# Mutations in a nanobody directed at CopZ

The target was the bacterial copper chaperone CopZ.

Target sequence: MAKQVFGVKGMHCSACVMTLEGLEDELAGVRSLKVSLHKQRAEIDYDENKISEDEIRRAFEREGYGLIRT

Starting nanobody, numbered sequentially along the chain: QLQLVESGGGLVQAGGSMRLSCAASGTIDNYPNGWHRQAPGKQRELVARIGFKGPGYDDSVKGRFTISRDNTKNTVYLQMNSLKVEDTAVYYCAALLLRKDEALGERPFYWGQGTQVTVSS

Predicted complex (target, then binder):
């Protein structure tokens, strides 16, 4: 299990937050995905044996958002 | 086009409870649904969401609010307990629908009209 905080690019409203947190349902291996609009960050708890950081980043990009290592 | 209609808002004393309902004009089952709120002078924020794997909550409402969904009625609920004055806001129901094709377009995102919740001390 890994728990990591990332920066998020392109996020401007609470609709963005709901869309991105909804990825928790779509990404097997993600246990928790918490997004802060105020901080422009995502805190992601995932099983690195089931999903990689790169796969998570691609899912954010598919929704139109950048995921940045901090 | 999906329509969302909130109901159940009003005035309640601190420590009290209130249940909000969001009736949808179409199917809302395994898609992310959520409640957002906007307090005076503040940016709208996500309070609770519910999807395929279950609910998620903003830290400010955990343990006090419960989101649930009745797919037979196409209705999403927000049970609000132990209400605080800082919970005073307009509450909006929202729904995100499935992407319709392989292209990476924006998903349809729908809002209700909002319902006022006022918590008095």
């Amino acid at each position: 299990m890994a728990k990591q905080v990332f920066g998020v690019k392109g996020m401007h409203c609470s609709a963005c937050v709901m869309t991105l947190e909804g990825l928790e349902d779509e990404l097997a291996g993600v246990r928790s995905l918490k997004v802060s609009l105020h901080k422009q960050r995502a805190e992601i708890d995932y099983d690195e044996n089931k999903i990689s950081e790169d796969e998570i980043r691609r899912a954010f990009e598919r929704e139109g958002y950048g995921l940045i290592r901090t | 086009q999906l329509q969302l209609v909130e109901s159940g808002g009003g005035l309640v004393q601190a420590g009290g409870s209130m249940r909000l309902s969001c009736a949808a004009s179409g199917t809302i089952d395994n898609y992310p649904n959520g409640w957002h709120r906007q307090a005076p002078g503040k940016q709208r924020e996500l309070v609770a969401r519910i999807g395929f794997k279950g609910p998620g909550y903003d830290d400010s409402v955990k343990g006090r609010f419960t989101i649930s969904r009745d797919n037979t009625k196409n209705t999403v609920y927000l049970q609000m307990n132990s209400l605080k004055v800082e919970d005073t806001a307009v509450y909006y129901c929202a729904a995100l629908l499935l992407r319709k094709d392989e292209a990476l377009g924006e998903r349809p995102f729908y809002w209700g009209q909002g319902t006022q919740v006022t918590v008095s001390s």

All structures and effects on binding described here were computed, not measured.

## G56->R + K100->Y

For predicted binding to the target, G56->R + K100->Y was beneficial. G56, in the binder's CDR2, had made no steady contact, whereas R56 formed a salt bridge with target E24. Binder position 100, in CDR3, had no lasting contact as either lysine or tyrosine. Pairing a long, positive side chain with an acidic helix residue was the likeliest source of the gain, although the mutations were not tested apart. This mutant became the current lead.

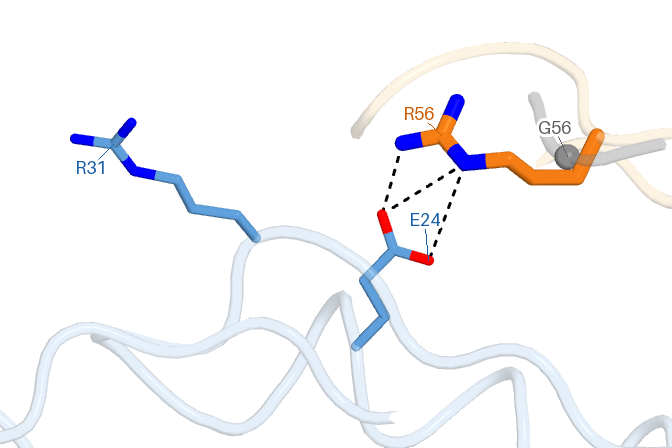
G56->R is shown near target E24 and R31, with the old side chain in gray, the new one in orange and target residues in blue. In every panel, a dashed line is a polar contact in that particular model; only those that persist from model to model count as bonds in the text.

## F109->Y

Basically, F109->Y pushed predicted binding downward. In CDR3, F109 had rested against target A15 and M18. Tyrosine kept that packing, extended it to target T19, and added hydrogen bonds to T19 and the A15 backbone. However, binder A94 lost its contact with target M18, and binder W111 lost its contact with target A15. Accommodating the hydroxyl apparently cost more in nearby nonpolar packing than the hydrogen bonds returned. F109 was kept.

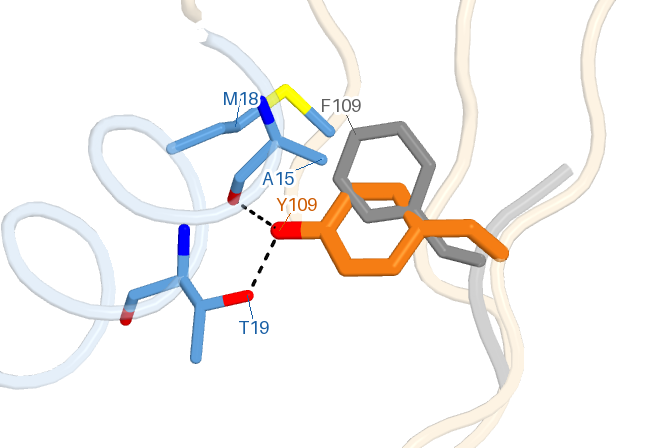
F109->Y is shown with target A15, M18 and T19.

## N33->M

Within the binder, the N33->M change increased predicted affinity. This CDR1 residue only grazed target M18, both before and after. Elsewhere, binder L98 and Y100 gained packing against target D25 and R62, respectively, while binder Q43 and K53 lost packing against target L37 and D25. Direct contacts did not explain the gain, but a flexible, nonpolar side chain may have helped to settle the neighboring loops. The mutation was carried forward.

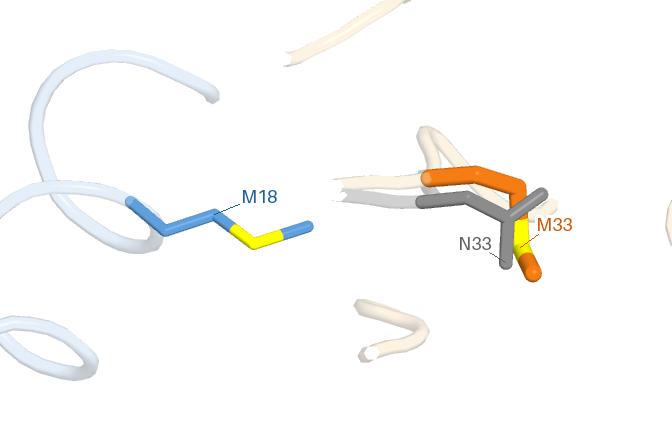
N33->M is shown beside target M18.

## P32->L

The P32->L mutant was expected to bind about as well as the current lead. P32, in CDR1, had brushed target M18 and D25, and leucine made fuller contact with M18. Leucine and methionine are compatible nonpolar partners, but extra packing from this position seemed to be worth little. The current lead stayed as it was.

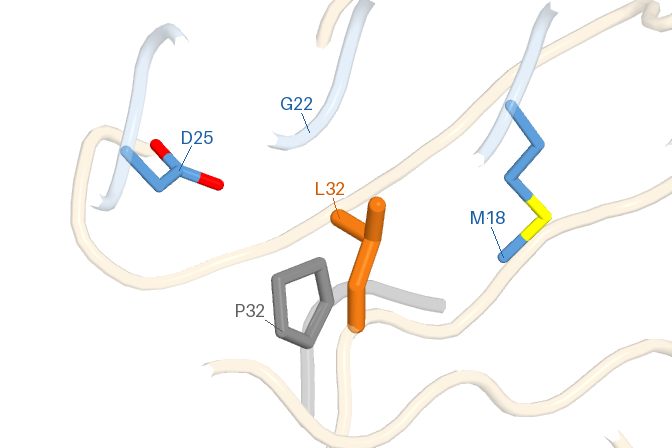
P32->L is shown with target M18, G22 and D25.

## F109->A

Predicted affinity for F109->A was severely compromised. The CDR3 phenyl ring had covered target A15 and M18, and with only a methyl group in its place, the binder could not be positioned reliably on the target. Together with the tyrosine mutant, this suggested that the site needed both the bulk and the nonpolar character of phenylalanine. The mutation was dropped.

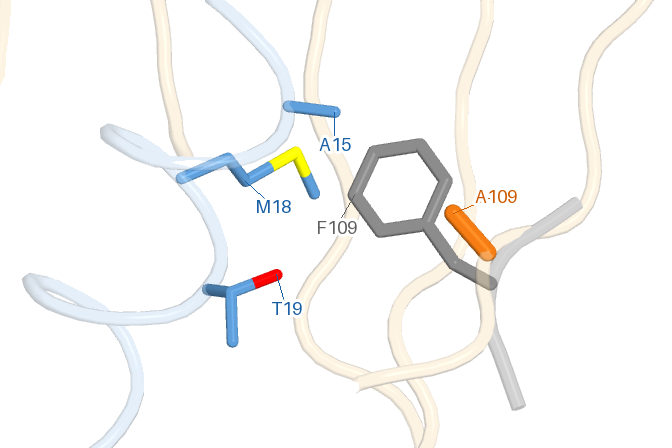
F109->A is laid onto the earlier design's pose, beside target A15, M18 and T19.

## G34->Y + F52->Y

For modelled binding, G34->Y + F52->Y was very harmful. G34, in CDR1, had lain just within reach of target M18, and F52, in CDR2, had hydrogen-bonded through its backbone to target D25. The mutant gave no trustworthy complex from which to read new contacts. Tyrosine could in principle have kept that backbone bond, so crowding at the former glycine was the more plausible cause, though an unproven one. Neither mutation was kept.

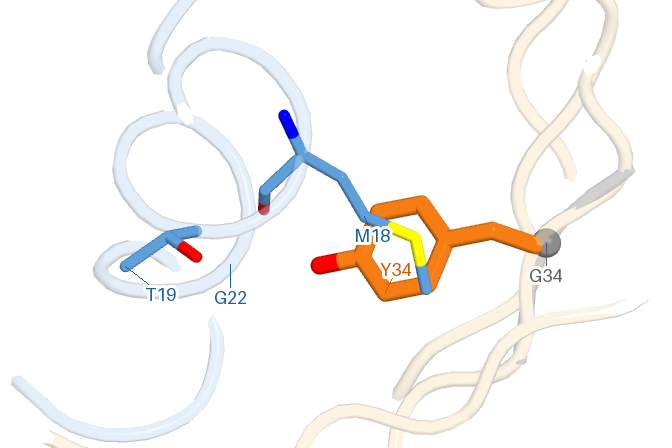
G34->Y is overlaid on the earlier design's pose, with target M18, T19 and G22.

## M33->F + R56->S

M33->F + R56->S pushed predicted binding sharply downward. F33 in CDR1 hardly met target M18, just like the methionine before it. In CDR2, S56 gave up the salt bridge to target E24 and formed a hydrogen bond to target K34. Binder A94, Y100 and W111 also lost their packing against target M18, R62 and A15, respectively. The missing charge pair probably mattered, and the rigid ring may have disturbed the loops as well. The current lead was retained.

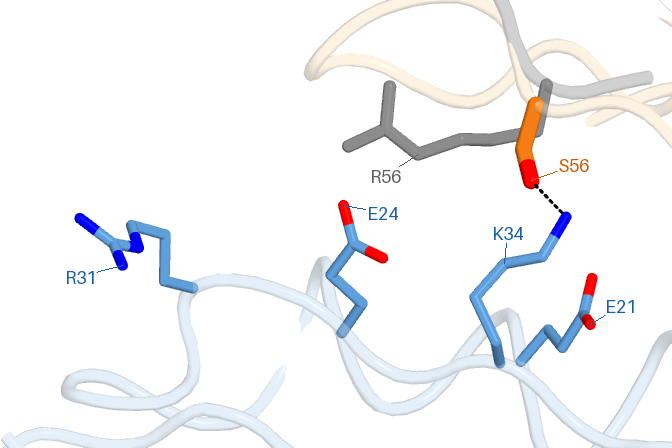
R56->S is shown with target E21, E24, R31 and K34.

## P32->K + Y100->D

Within the binder, the P32->K + Y100->D change did not appreciably alter computed affinity. Where proline had made only glancing contact, K32 lay against target M18 and G22 and formed a salt bridge with target D25. In CDR3, D100 lost the tyrosine's packing against target R62 and E63 and its backbone hydrogen bond to target E26. Binder R99 supplied a backbone bond to E26 instead, and binder L98 also met that residue. Gains and losses may have cancelled, and the pair was not adopted.

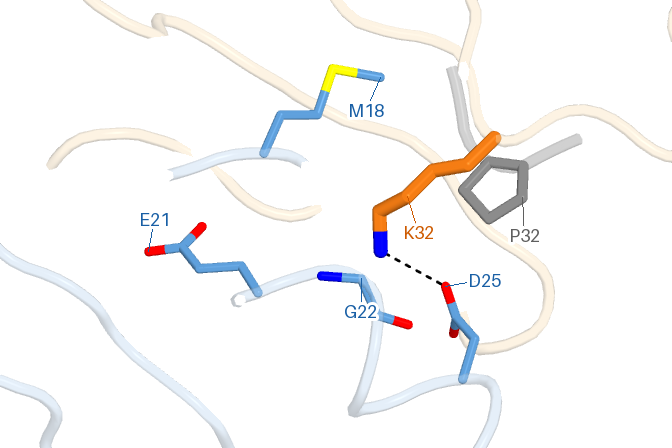
P32->K is shown with target M18, E21, G22 and D25.

## M33->W + L98->Y

The M33->W + L98->Y mutant was expected to bind less avidly than the current lead. Despite its size, W33 in CDR1 still only skimmed target M18. In CDR3, position 98 shifted its packing from target D25 to E26, and L96 lost contact with target M18, although R107 gained packing against target E63. The larger rings may have loosened the fit around M18, but neither could be blamed alone. Both were discarded.

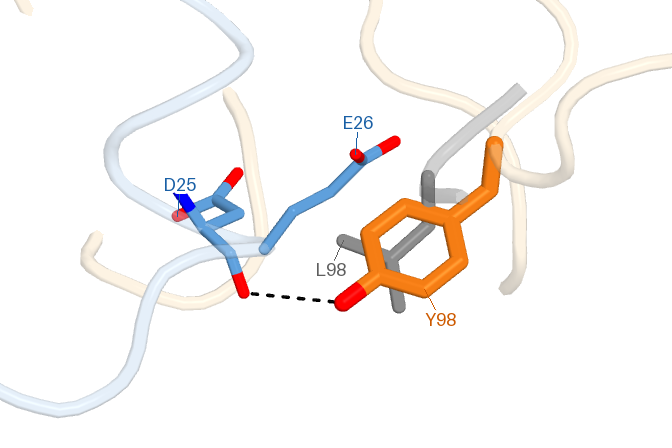
L98->Y is shown beside target D25 and E26.

## L96->Y + R107->Y

Computed affinity for L96->Y + R107->Y was badly compromised. In CDR3, L96 had nestled against target M18 and T19, while R107 had formed salt bridges with target E26 and E63, close to the like charge of target R62. No dependable binding arrangement emerged for the mutant. Broad aromatic rings may have fitted poorly at either site or at both, and the current lead was unchanged.

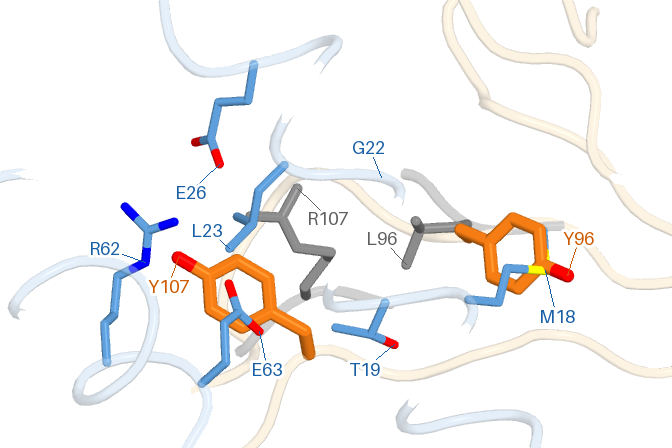
L96->Y + R107->Y is laid onto the earlier design's pose, with target M18, T19, E26, R62 and E63 among the residues drawn.

## L96->N + L98->R

For predicted binding, L96->N + L98->R was essentially inconsequential. In CDR3, N96 exchanged packing against target M18 and T19 for a hydrogen bond to T19. R98 lost the leucine's close contact with target D25 and only brushed D25 and E26, forming no salt bridge despite their opposite charge. Asparagine is near leucine in size, so its hydrogen bond may have compensated without causing crowding. The pair was not carried forward.

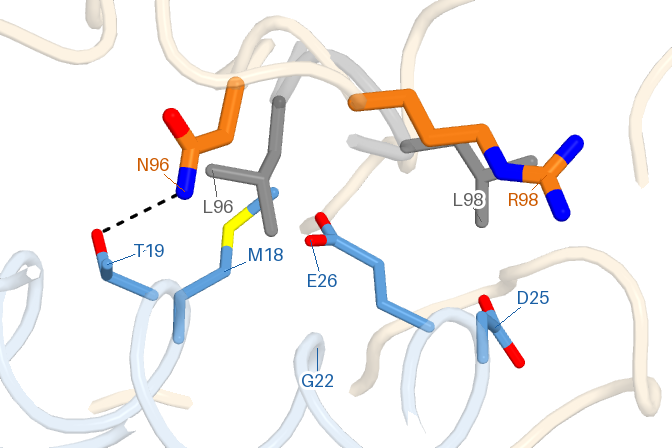
L96->N + L98->R is shown with target M18, T19, G22, D25 and E26.

## G51->M + R107->K

Basically, G51->M + R107->K pushed modelled binding downward. G51 in CDR2 had scarcely reached target D25, whereas methionine pressed against target G22. In CDR3, K107 preserved the salt bridges to target E26 and E63. Elsewhere, binder A94 and Y100 lost packing against target M18 and R62, and binder L98 moved from target D25 to E26. Since the charge pairs survived, added bulk at binder position 51 may have shifted the fit, though lysine could also have contributed. Neither mutation was retained.

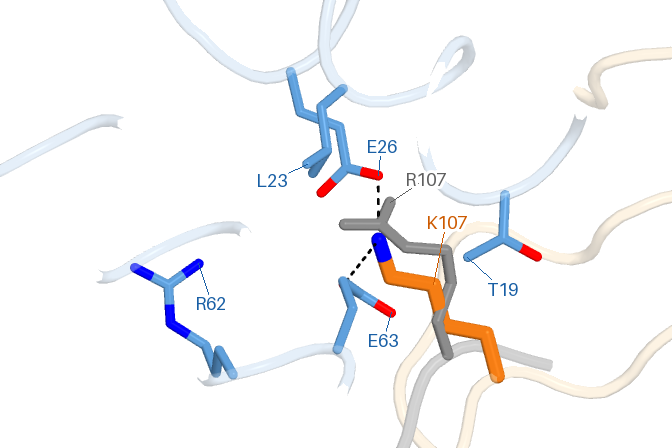
R107->K is shown with target T19, L23, E26, R62 and E63.

## R56->I

Within the binder, the R56->I change decreased predicted affinity. Isoleucine leaned against target K34 but could not replace the salt bridge from CDR2 to target E24. This single mutation isolated the position and, in agreement with the glycine and serine variants, supported the inference that a positive charge reaching E24 was valuable. R56 stayed.

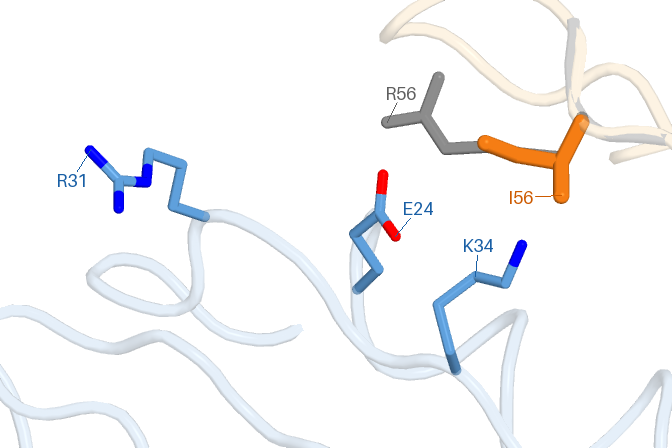
R56->I is shown with target E24, R31 and K34.

## A94->V + R107->Y

The A94->V + R107->Y mutant was expected to bind far less avidly than the current lead. In CDR3, V94 still contacted target M18, but Y107 lost the salt bridges to target E26 and E63 and merely grazed E63. Binder L96 and W111 also lost packing against target T19 and A15. Tyrosine at binder position 107 had again accompanied a large decline, but the branched valine could also have crowded the nonpolar patch. The pair was rejected.

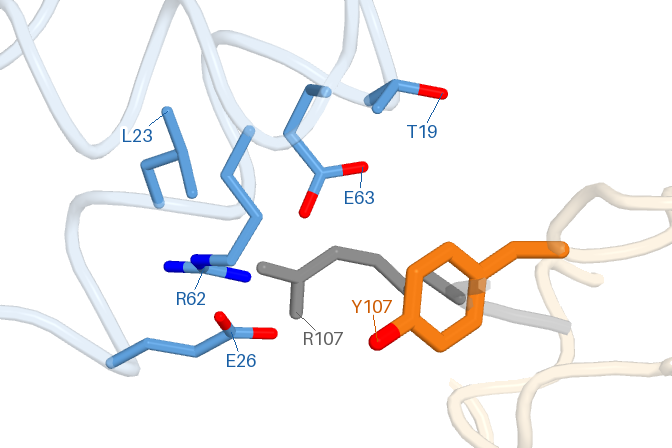
R107->Y is shown with target T19, L23, E26, R62 and E63.

## P32->S + Y100->S

Predicted affinity for P32->S + Y100->S was improved. Like proline, S32 in CDR1 made only slight contact with target M18, while S100 in CDR3 gave up the tyrosine's contacts with target E26, R62 and E63. The gains lay nearby: binder L98 now packed against target G22 and E26, the backbone of binder R99 bonded to E26, and binder R107 no longer sat close to the positive target R62. The small serines may have let the loops settle better. Similar shifts had brought no benefit with P32->K + Y100->D, however, so the contacts offered only a partial explanation. This mutant became the current lead.

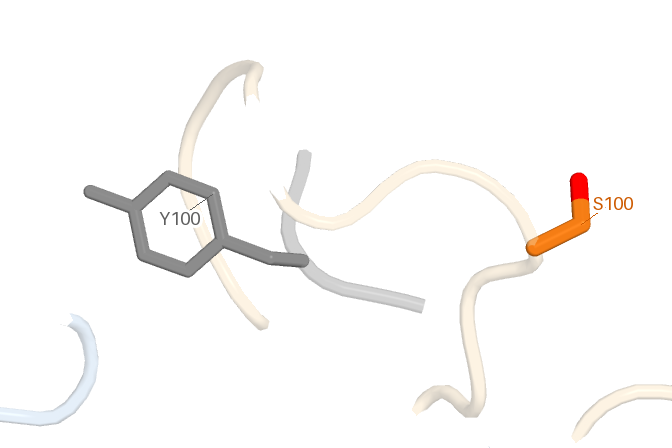
Y100->S is shown with the old binder laid onto the new pose.

## R49->Y

For computed binding, R49->Y was very harmful. R49, in CDR2, had formed salt bridges with target E21 and E24 and a hydrogen bond to the backbone of target L33. Tyrosine instead lay against target M18, E21 and G22 and bonded to the E21 backbone. Binder K53 lost hydrogen bonds to target D25 and V30, and binder L96 lost contact with M18. Neither the new packing nor a new salt bridge from binder R56 to target D25 appeared to make up for the arginine's polar network. R49 was kept.

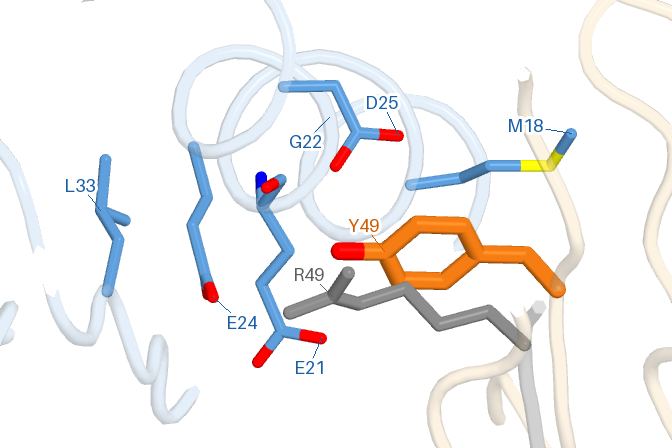
R49->Y is shown with target M18, E21, G22, E24, D25 and L33.

## R107->N

Basically, R107->N moved predicted binding neither up nor down. The CDR3 arginine had formed salt bridges with target E26 and E63 and packed against E63, whereas asparagine simply hydrogen-bonded to E63. A positive charge therefore seemed dispensable here, at least in this background. The earlier declines with Y107 may instead have reflected the ring's shape or the accompanying mutations. The current lead was left unchanged.

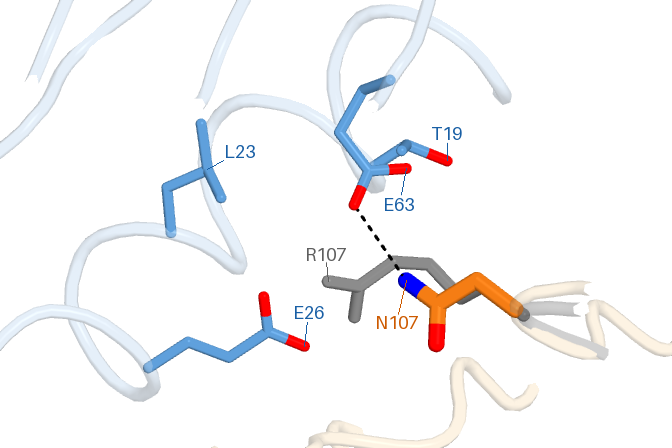
R107->N is shown with target T19, L23, E26 and E63.

## P32->S + N33->M + G56->R + K100->S

The best design overall combined P32->S + N33->M + G56->R + K100->S. It was predicted to bind far better than the starting nanobody, and its interface was modelled with confidence.

Final sequence: QLQLVESGGGLVQAGGSMRLSCAASGTIDNYSMGWHRQAPGKQRELVARIGFKGPRYDDSVKGRFTISRDNTKNTVYLQMNSLKVEDTAVYYCAALLLRSDEALGERPFYWGQGTQVTVSS

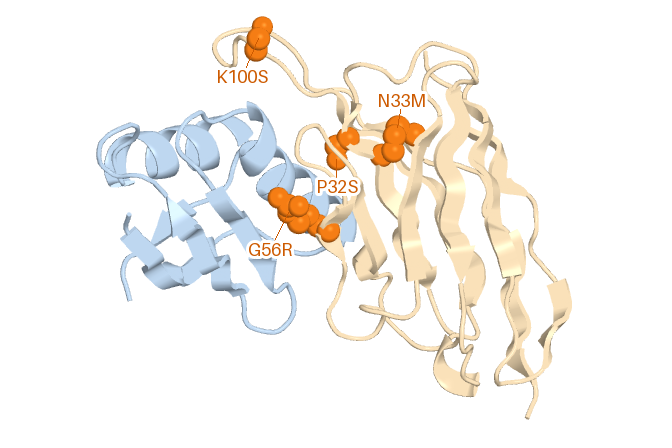
The whole final complex is shown with the target in pale blue, the binder in pale orange and the side chains that differ from the start as orange spheres.

## What CopZ asked of a binder

The predictions favored a close nonpolar fit around target A15 and M18, supplied by binder F109 together with L46, A94, L96 and W111. Phenylalanine at 109 outperformed both a smaller and a more polar replacement. Alongside this patch, framework H36 and Q43 hydrogen-bonded to target S14 and the backbone of target H12, though neither was varied.

Opposite target E21 and E24, the predictions favored long, positive side chains at binder positions 49 and 56, while the backbone of binder F52 and K53 held target D25. Binder R99 and R107 faced target E26 and E63, but a neutral hydrogen-bonding side chain sufficed at 107. At the binder's margins, methionine at 33 and the serine pair at 32 and 100 were preferred despite making little direct contact.

The changes to avoid were replacing binder F109, removing the charge at 49 or 56, and probably adding bulk near the target helix. Aromatic rings at binder positions 33, 34, 96 and 107, and larger residues at 51 and 94, all accompanied weaker predicted binding, although each was tested only alongside another mutation.